How does a nanobody grip a surface where exposed leucines sit right beside charged and polar side chains? That was the problem posed by this site on a DUF4440 domain-containing protein from Dyella, where a helix mixing leucines, arginines and an aspartate adjoins loops and strands bearing amides and aromatic rings.

Target: MFAAVVSGVLGGCHRVPAEEAVRHAVTAAEHAAEAVDAGAFRDRLSEDFTGNRGQFDRRQLVDLLRLARLRGETIHVLMGPVSVEPHGDRFVATFTVTLTSGGRLLPSDMGVYRVESAWRQEGGDWVCYSATWSQPSP

Starting nanobody (VHH): DVQLVESGGGVVQPGGSLRLSCVASGYTSSFVFMGWYRQAPGKEREKVAHILSSSFPYYADSAKGRFTISRDESKNTVYLQMNSLRPEDTAAYYCRAYDLRRNEAYWGQGTLVTVSS

Backbone model:
Amino acid sequence: MFAAVVSGVLGGCHRVPAEEAVRHAVTAAEHAAEAVDAGAFRDRLSEDFTGNRGQFDRRQLVDLLRLARLRGETIHVLMGPVSVEPHGDRFVATFTVTLTSGGRLLPSDMGVYRVESAWRQEGGDWVCYSATWSQPSP
Amino acid sequence: DVQLVESGGGVVQPGGSLRLSCVASGYTSSFVFMGWYRQAPGKEREKVAHILSSSFPYYADSAKGRFTISRDESKNTVYLQMNSLRPEDTAAYYCRAYDLRRNEAYWGQGTLVTVSS
Repeated sequence: MFAAVVSGVLGGCHRVPAEEAVRHAVTAAEHAAEAVDAGAFRDRLSEDFTGNRGQFDRRQLVDLLRLARLRGETIHVLMGPVSVEPHGDRFVATFTVTLTSGGRLLPSDMGVYRVESAWRQEGGDWVCYSATWSQPSP
Repeated sequence: DVQLVESGGGVVQPGGSLRLSCVASGYTSSFVFMGWYRQAPGKEREKVAHILSSSFPYYADSAKGRFTISRDESKNTVYLQMNSLRPEDTAAYYCRAYDLRRNEAYWGQGTLVTVSS
């Protein structure tokens, strides 16, 4: 049983190394958000990052986390399954998150969001250069 | 309904100062980001400054050292103090607010700033 599982991982239809790197980058961004770690979160976004078709930039998201940290807010992140699809030399990662916060700055029930994010490689690191998020439709 | 109303624009000589105001009304309690954008004739709209709550100002390079953004949350008002004005600051200036809960941006109708001798 153990040998078969190891053989399947080594020889099977596994995710390509780039796809796994993107999954790790998505997980790192989620961890940074939950830890309210503005610097780590910033490192997962490109300098030219745009959110929700230009409604947000990288600085605004990072500053929101900085303010949350300053005010001692906690953020709980529950991330659903991540779908990663290649698009040439880039990847699109799609997933659902549930966010909650107990502080006064952020709503205590920040809600459930469907996230679609686009990732590219910069200097050996995978960074998100575009994302959209919305409350799930009925 | 949400409304943003700018005031304080006008004509001023180079080196002069203006203070823009933007008063928000309607369902404003979830506005976390407010800011100022500008659009010169024939150019694309660009960010000048934004402020998160009343705590974290940000300035575009063109505004650093000359402009100051501030916000009085009790009056639902954001200000842009513009000093040492230059002809290239001539533009329509727009107030913007972002509602995090609704995931929507709101814009004012703009106030015109003209810097000329």

All structures and outcomes here were computed, and none was measured. Numbering runs sequentially along each chain rather than following an antibody scheme. Each step was made from, and compared with, the best design so far.

## Step 1: L52F

Bearing the L52F mutation, the binder was predicted to bind less strongly. Its CDR2 residue Leu52 had rested against Asp63, Leu64 and Leu67 on the target helix. The variant could not be placed reliably, so a poor fit for the larger, rigid ring is only an inference. Leucine stayed.

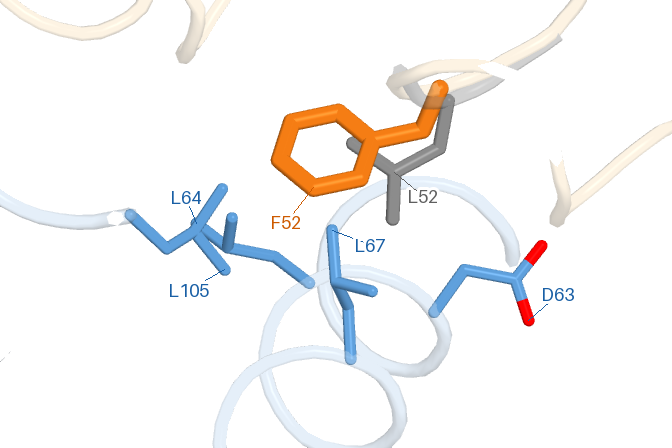
L52F overlaid on the earlier pose, with the old side chain gray, the new one orange, and target Asp63, Leu64 and Leu67 blue. Here and below, any dashes link polar atoms that lie close in one sampled model; some don't hold up in repeat predictions, and the text doesn't count them.

## Step 2: H50Q and L52K

The H50Q/L52K variant was expected to bind less strongly and was dropped. In CDR2, His50 had lain against target Gln60, and Leu52 against the helix leucines. No dependable binding mode emerged. A charged lysine may suit those leucines poorly, but its effect could not be separated from the loss of histidine.

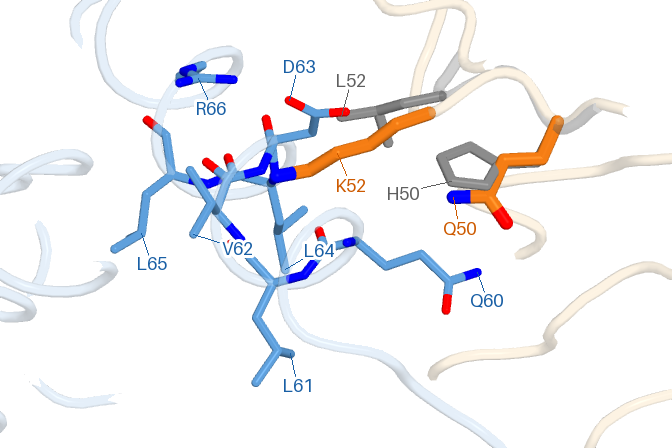
H50Q and L52K overlaid on the earlier pose, near target Gln60, Asp63 and Leu64.

## Step 3: S55G and P57L

The predicted effect of S55G with P57L was unfavorable, so neither was kept. Binder Ser55 had only grazed target Leu67 and Arg71, and binder Pro57 had no stable contact. The variant's placement was uncertain. Adding a glycine while removing a proline may have loosened CDR2.

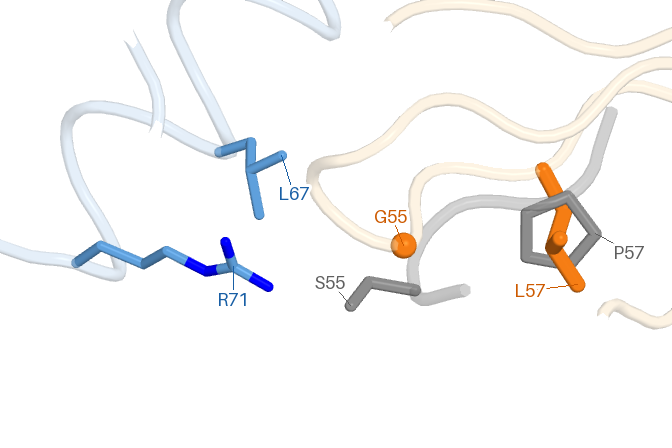
S55G and P57L overlaid on the earlier pose, with target Leu67 and Arg71.

## Step 4: F56R and Y58M

With F56R and Y58M, modelled binding weakened, and the pair was discarded. The binder's Phe56 had leaned on target Arg66 and Leu67, and its Tyr58 on target Arg59. No trustworthy complex resulted. Aromatic rings pack well along arginines, so losing both from CDR2 while adding a positive charge was plausibly costly.

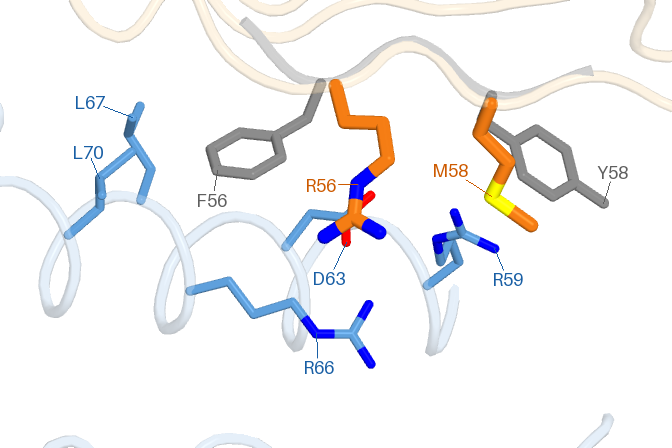
F56R and Y58M overlaid on the earlier pose, with target Arg59, Arg66 and Leu67.

## Step 5: S55E

The S55E variant was predicted to bind more strongly and became the best design so far. Where the CDR2 serine had scarcely reached the helix, glutamate packed against target Leu67 and formed a salt bridge with target Arg71. Its extra length and negative charge apparently outweighed the loss of packing between binder Arg96 and target Gln55.

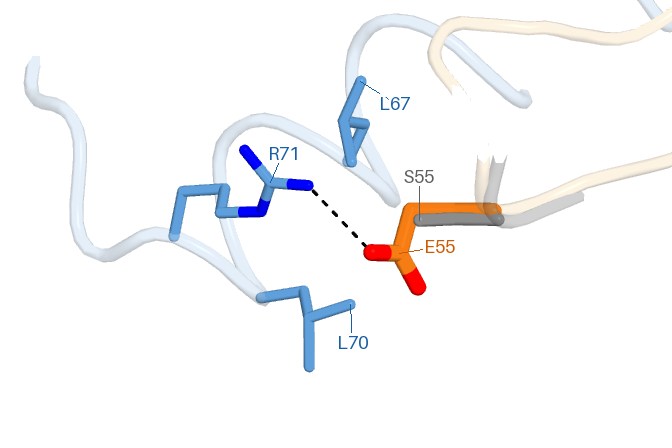
S55E with target Leu67, Leu70 and Arg71.

## Step 6: L52D

The computed effect of L52D was strongly unfavorable, and leucine was retained. Its contacts with target Asp63, Leu64 and Leu67 gave way to no reliable arrangement. Aspartate would bring a like charge toward Asp63 and be costly to bury against leucines, which could explain the large drop.

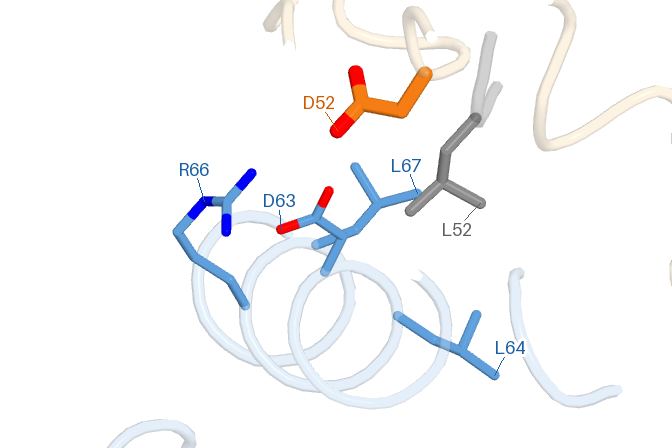
L52D with target Asp63, Leu64 and Leu67.

## Step 7: S30R and E55S

Carrying S30R and E55S, the binder was predicted to bind far less strongly, and both were rejected. Returning to serine at binder position 55 removed the charge that paired with target Arg71. Ser30 in CDR1 had held no steady contact, though a bulky arginine there may have added a penalty. The complex was too uncertain to show how.

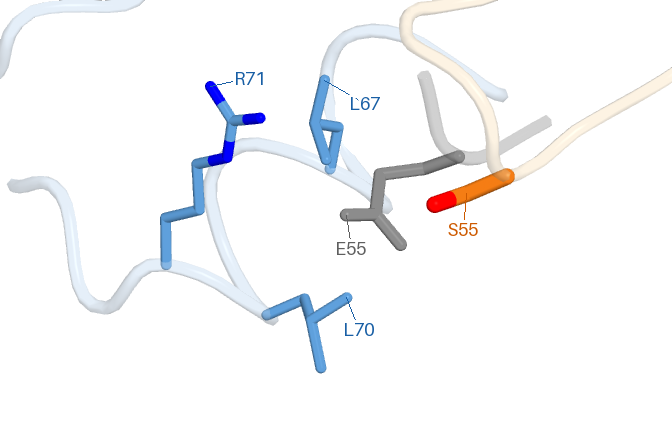
E55S with target Leu67, Leu70 and Arg71.

## Step 8: S54E and Y98W

The S54E/Y98W variant was expected to bind more strongly, and both mutations were carried forward. CDR2 position 54 made no lasting contact before or after. In CDR3, Tyr98 had packed against target Gln55 and Phe56; tryptophan kept the Phe56 contact and hydrogen-bonded to the Gln55 backbone.

Elsewhere, binder Val32 met target Leu64, binder Ser53 met target Leu67, and binder Glu55 shifted its packing from Leu67 to Leu70. Framework Lys47 lost its salt bridge to target Asp57. The indole's broad face and NH donor offer a tempting explanation, but neither mutation was tried alone.

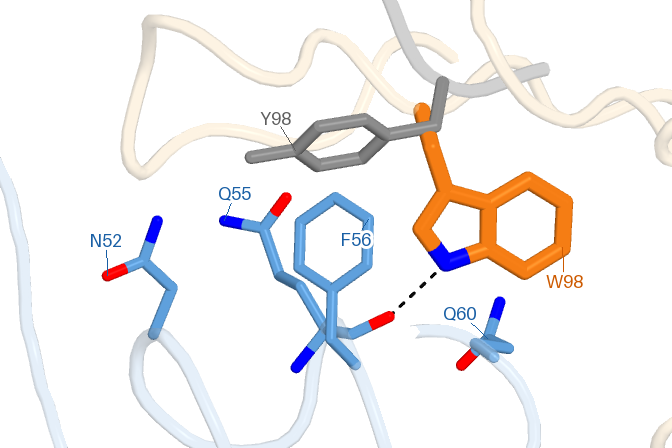
Y98W with target Asn52, Gln55, Phe56 and Gln60.

## Step 9: V32P

V32P had an unfavorable effect on predicted binding, so valine stayed. Proline lost this CDR1 position's contact with target Leu64, and binder Ser53 came away from target Leu67. Binder Leu100 picked up Leu64, apparently without compensating. Proline's constrained backbone may have reshaped the loop.

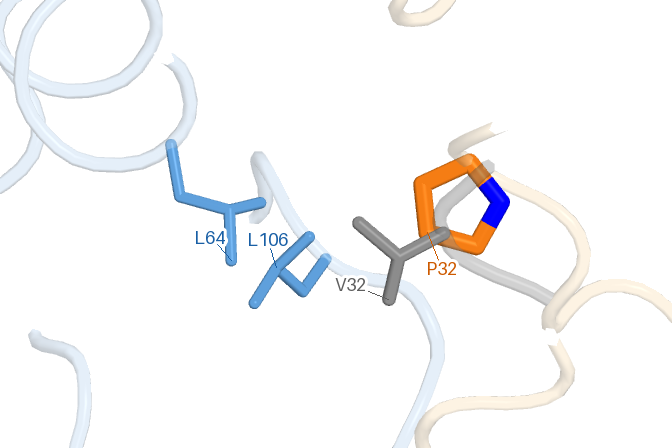
V32P with target Leu64 and Leu106.

## Step 10: L52H and D99R

Bearing L52H and D99R, the binder was modelled as binding far less strongly, and the pair was dropped. Asp99 in CDR3 had only brushed target Phe56, whereas binder Leu52 had touched three helix residues. No convincing pose was found. A polar ring replacing leucine would fit the earlier losses there, although the charge reversal could also have contributed.

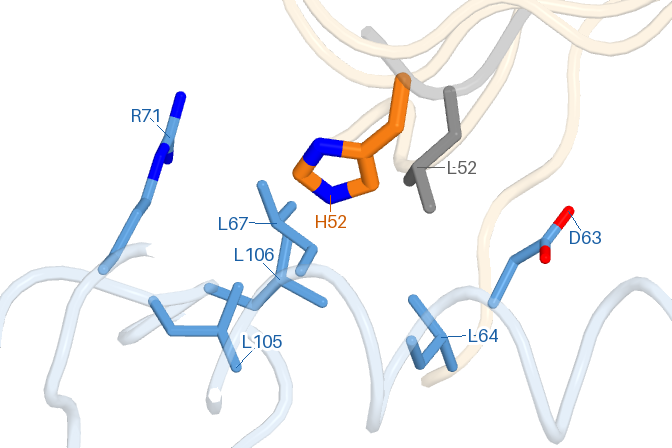
L52H with target Asp63, Leu64 and Leu67.

## Step 11: E104R

The E104R variant was predicted to bind more strongly and was adopted. Glu104 in CDR3 had skimmed target Gln55, and arginine made no persistent contact. Neighboring binder Asn103, however, gained a hydrogen bond to target Trp133, suggesting an indirect benefit through loop positioning.

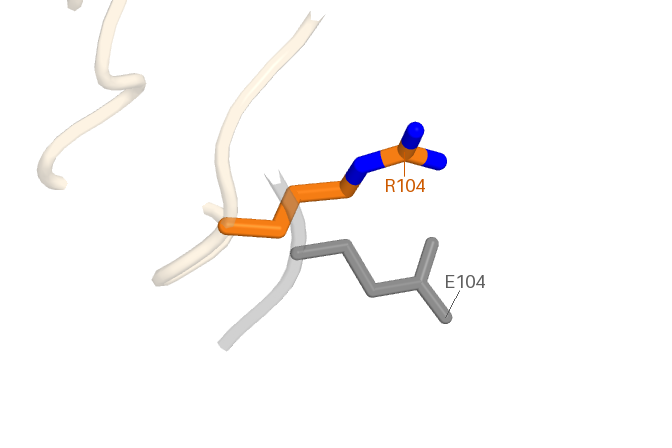
E104R with the old binder overlaid on the new pose and no target residue close enough to draw.

## Step 12: S29F and A105P

The computed effect of S29F with A105P was favorable, and both were kept. CDR1 position 29 had no steady contact as either residue. CDR3 position 105 went from none to a light touch on target Gln55, while binder Asn103 gained packing against target Tyr113. Proline might have steadied CDR3, but the contacts did not establish which mutation helped.

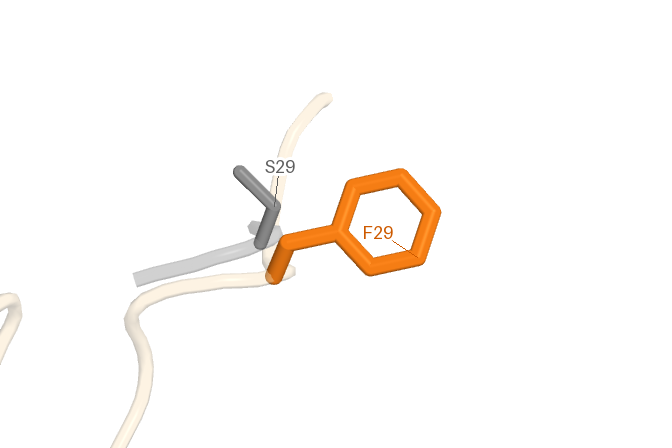
S29F, with no target residue near enough to draw.

## Step 13: S30G

With S30G, the binder's predicted strength was about unchanged, and serine was retained. By now Ser30 in CDR1 rested against target Pro107, which glycine hardly reached. That small contact apparently contributed little.

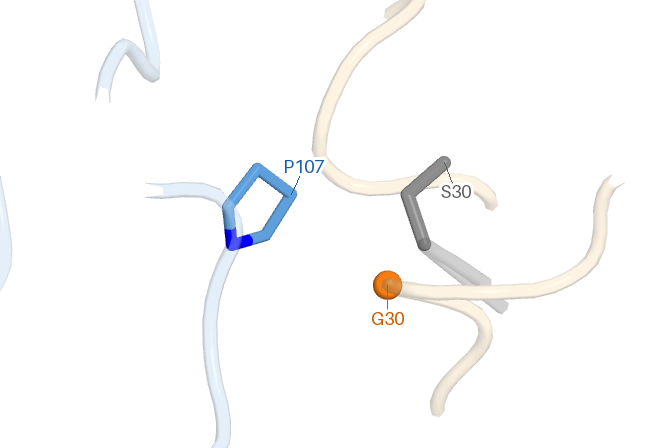
S30G beside target Pro107.

## Step 14: N103F

The N103F variant was expected to bind about as strongly and was not adopted. Binder Asn103 had packed against target Tyr113 and hydrogen-bonded to target Trp133, including its backbone. Phenylalanine instead lay against target Asn52 and used its own backbone to bond to target Gln55.

Binder Phe31 gained packing against target Leu64, Leu67 and Ala68. Meanwhile, binder Trp98 lost its packing with target Gln55, and binder Leu100 and Arg101 lost backbone hydrogen bonds to target Tyr113 and Gln135, respectively. New hydrophobic contact seemingly offset the lost polar ones.

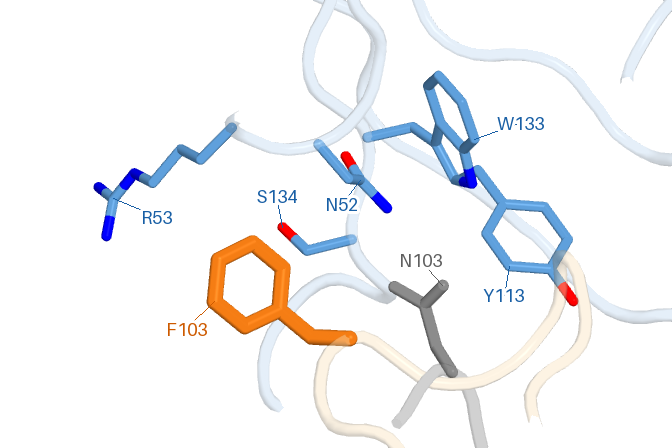
N103F with target Asn52, Tyr113 and Trp133.

## Step 15: S30G and D99S

Together, S30G and D99S had essentially no effect on predicted binding, and neither was kept. Glycine again loosened the contact with target Pro107, while binder position 99 had no stable contact as aspartate or serine. Its negative charge seemed dispensable here.

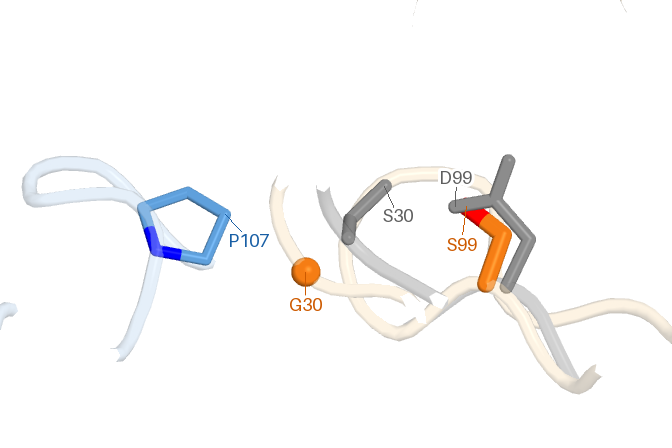
S30G and D99S, with target Pro107.

## What the predictions favor

The best design overall came from step 12. It carried S29F, S54E, S55E, Y98W, E104R and A105P, and was predicted to bind far more strongly than the start, with a confidently modelled interface.

Final nanobody: DVQLVESGGGVVQPGGSLRLSCVASGYTFSFVFMGWYRQAPGKEREKVAHILSEEFPYYADSAKGRFTISRDESKNTVYLQMNSLRPEDTAAYYCRAWDLRRNRPYWGQGTLVTVSS

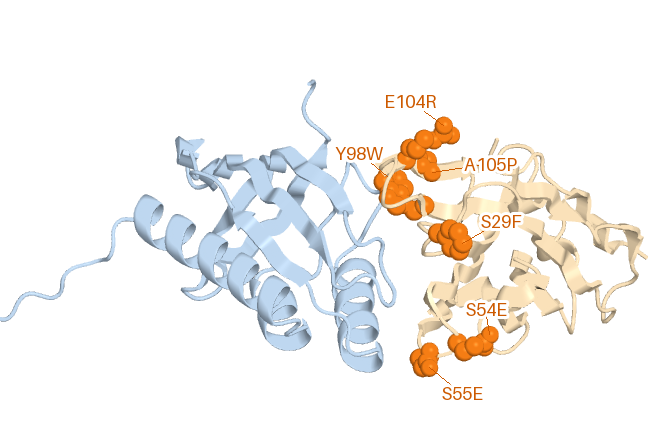
The final complex, with the target pale blue, the binder pale orange, and side chains that differ from the start as orange spheres.

Against the target helix, the predictions favor hydrophobic cover for Leu64 and Leu67, supplied by binder Val32, Phe33, Leu52 and Phe56. At its edges, they favor an acid at binder position 55 that reaches target Arg71, with binder His50 and Tyr58 left against target Gln60 and Arg59.

In CDR3, the favored design sets an aromatic ring at position 98 against target Gln55 and Phe56. Binder Arg96, Leu100 and Asn103 supply hydrogen bonds, and Arg101 pairs with target Asp109, though of these only position 103 was varied, and it tolerated phenylalanine. Arginine is preferred over glutamate at binder position 104.

The predictions argue against an aromatic or charged replacement for binder Leu52 and against proline at position 32. Less certainly, because the mutations came in pairs, they also discourage removing the CDR2 aromatics at 56 and 58 or making that loop more flexible.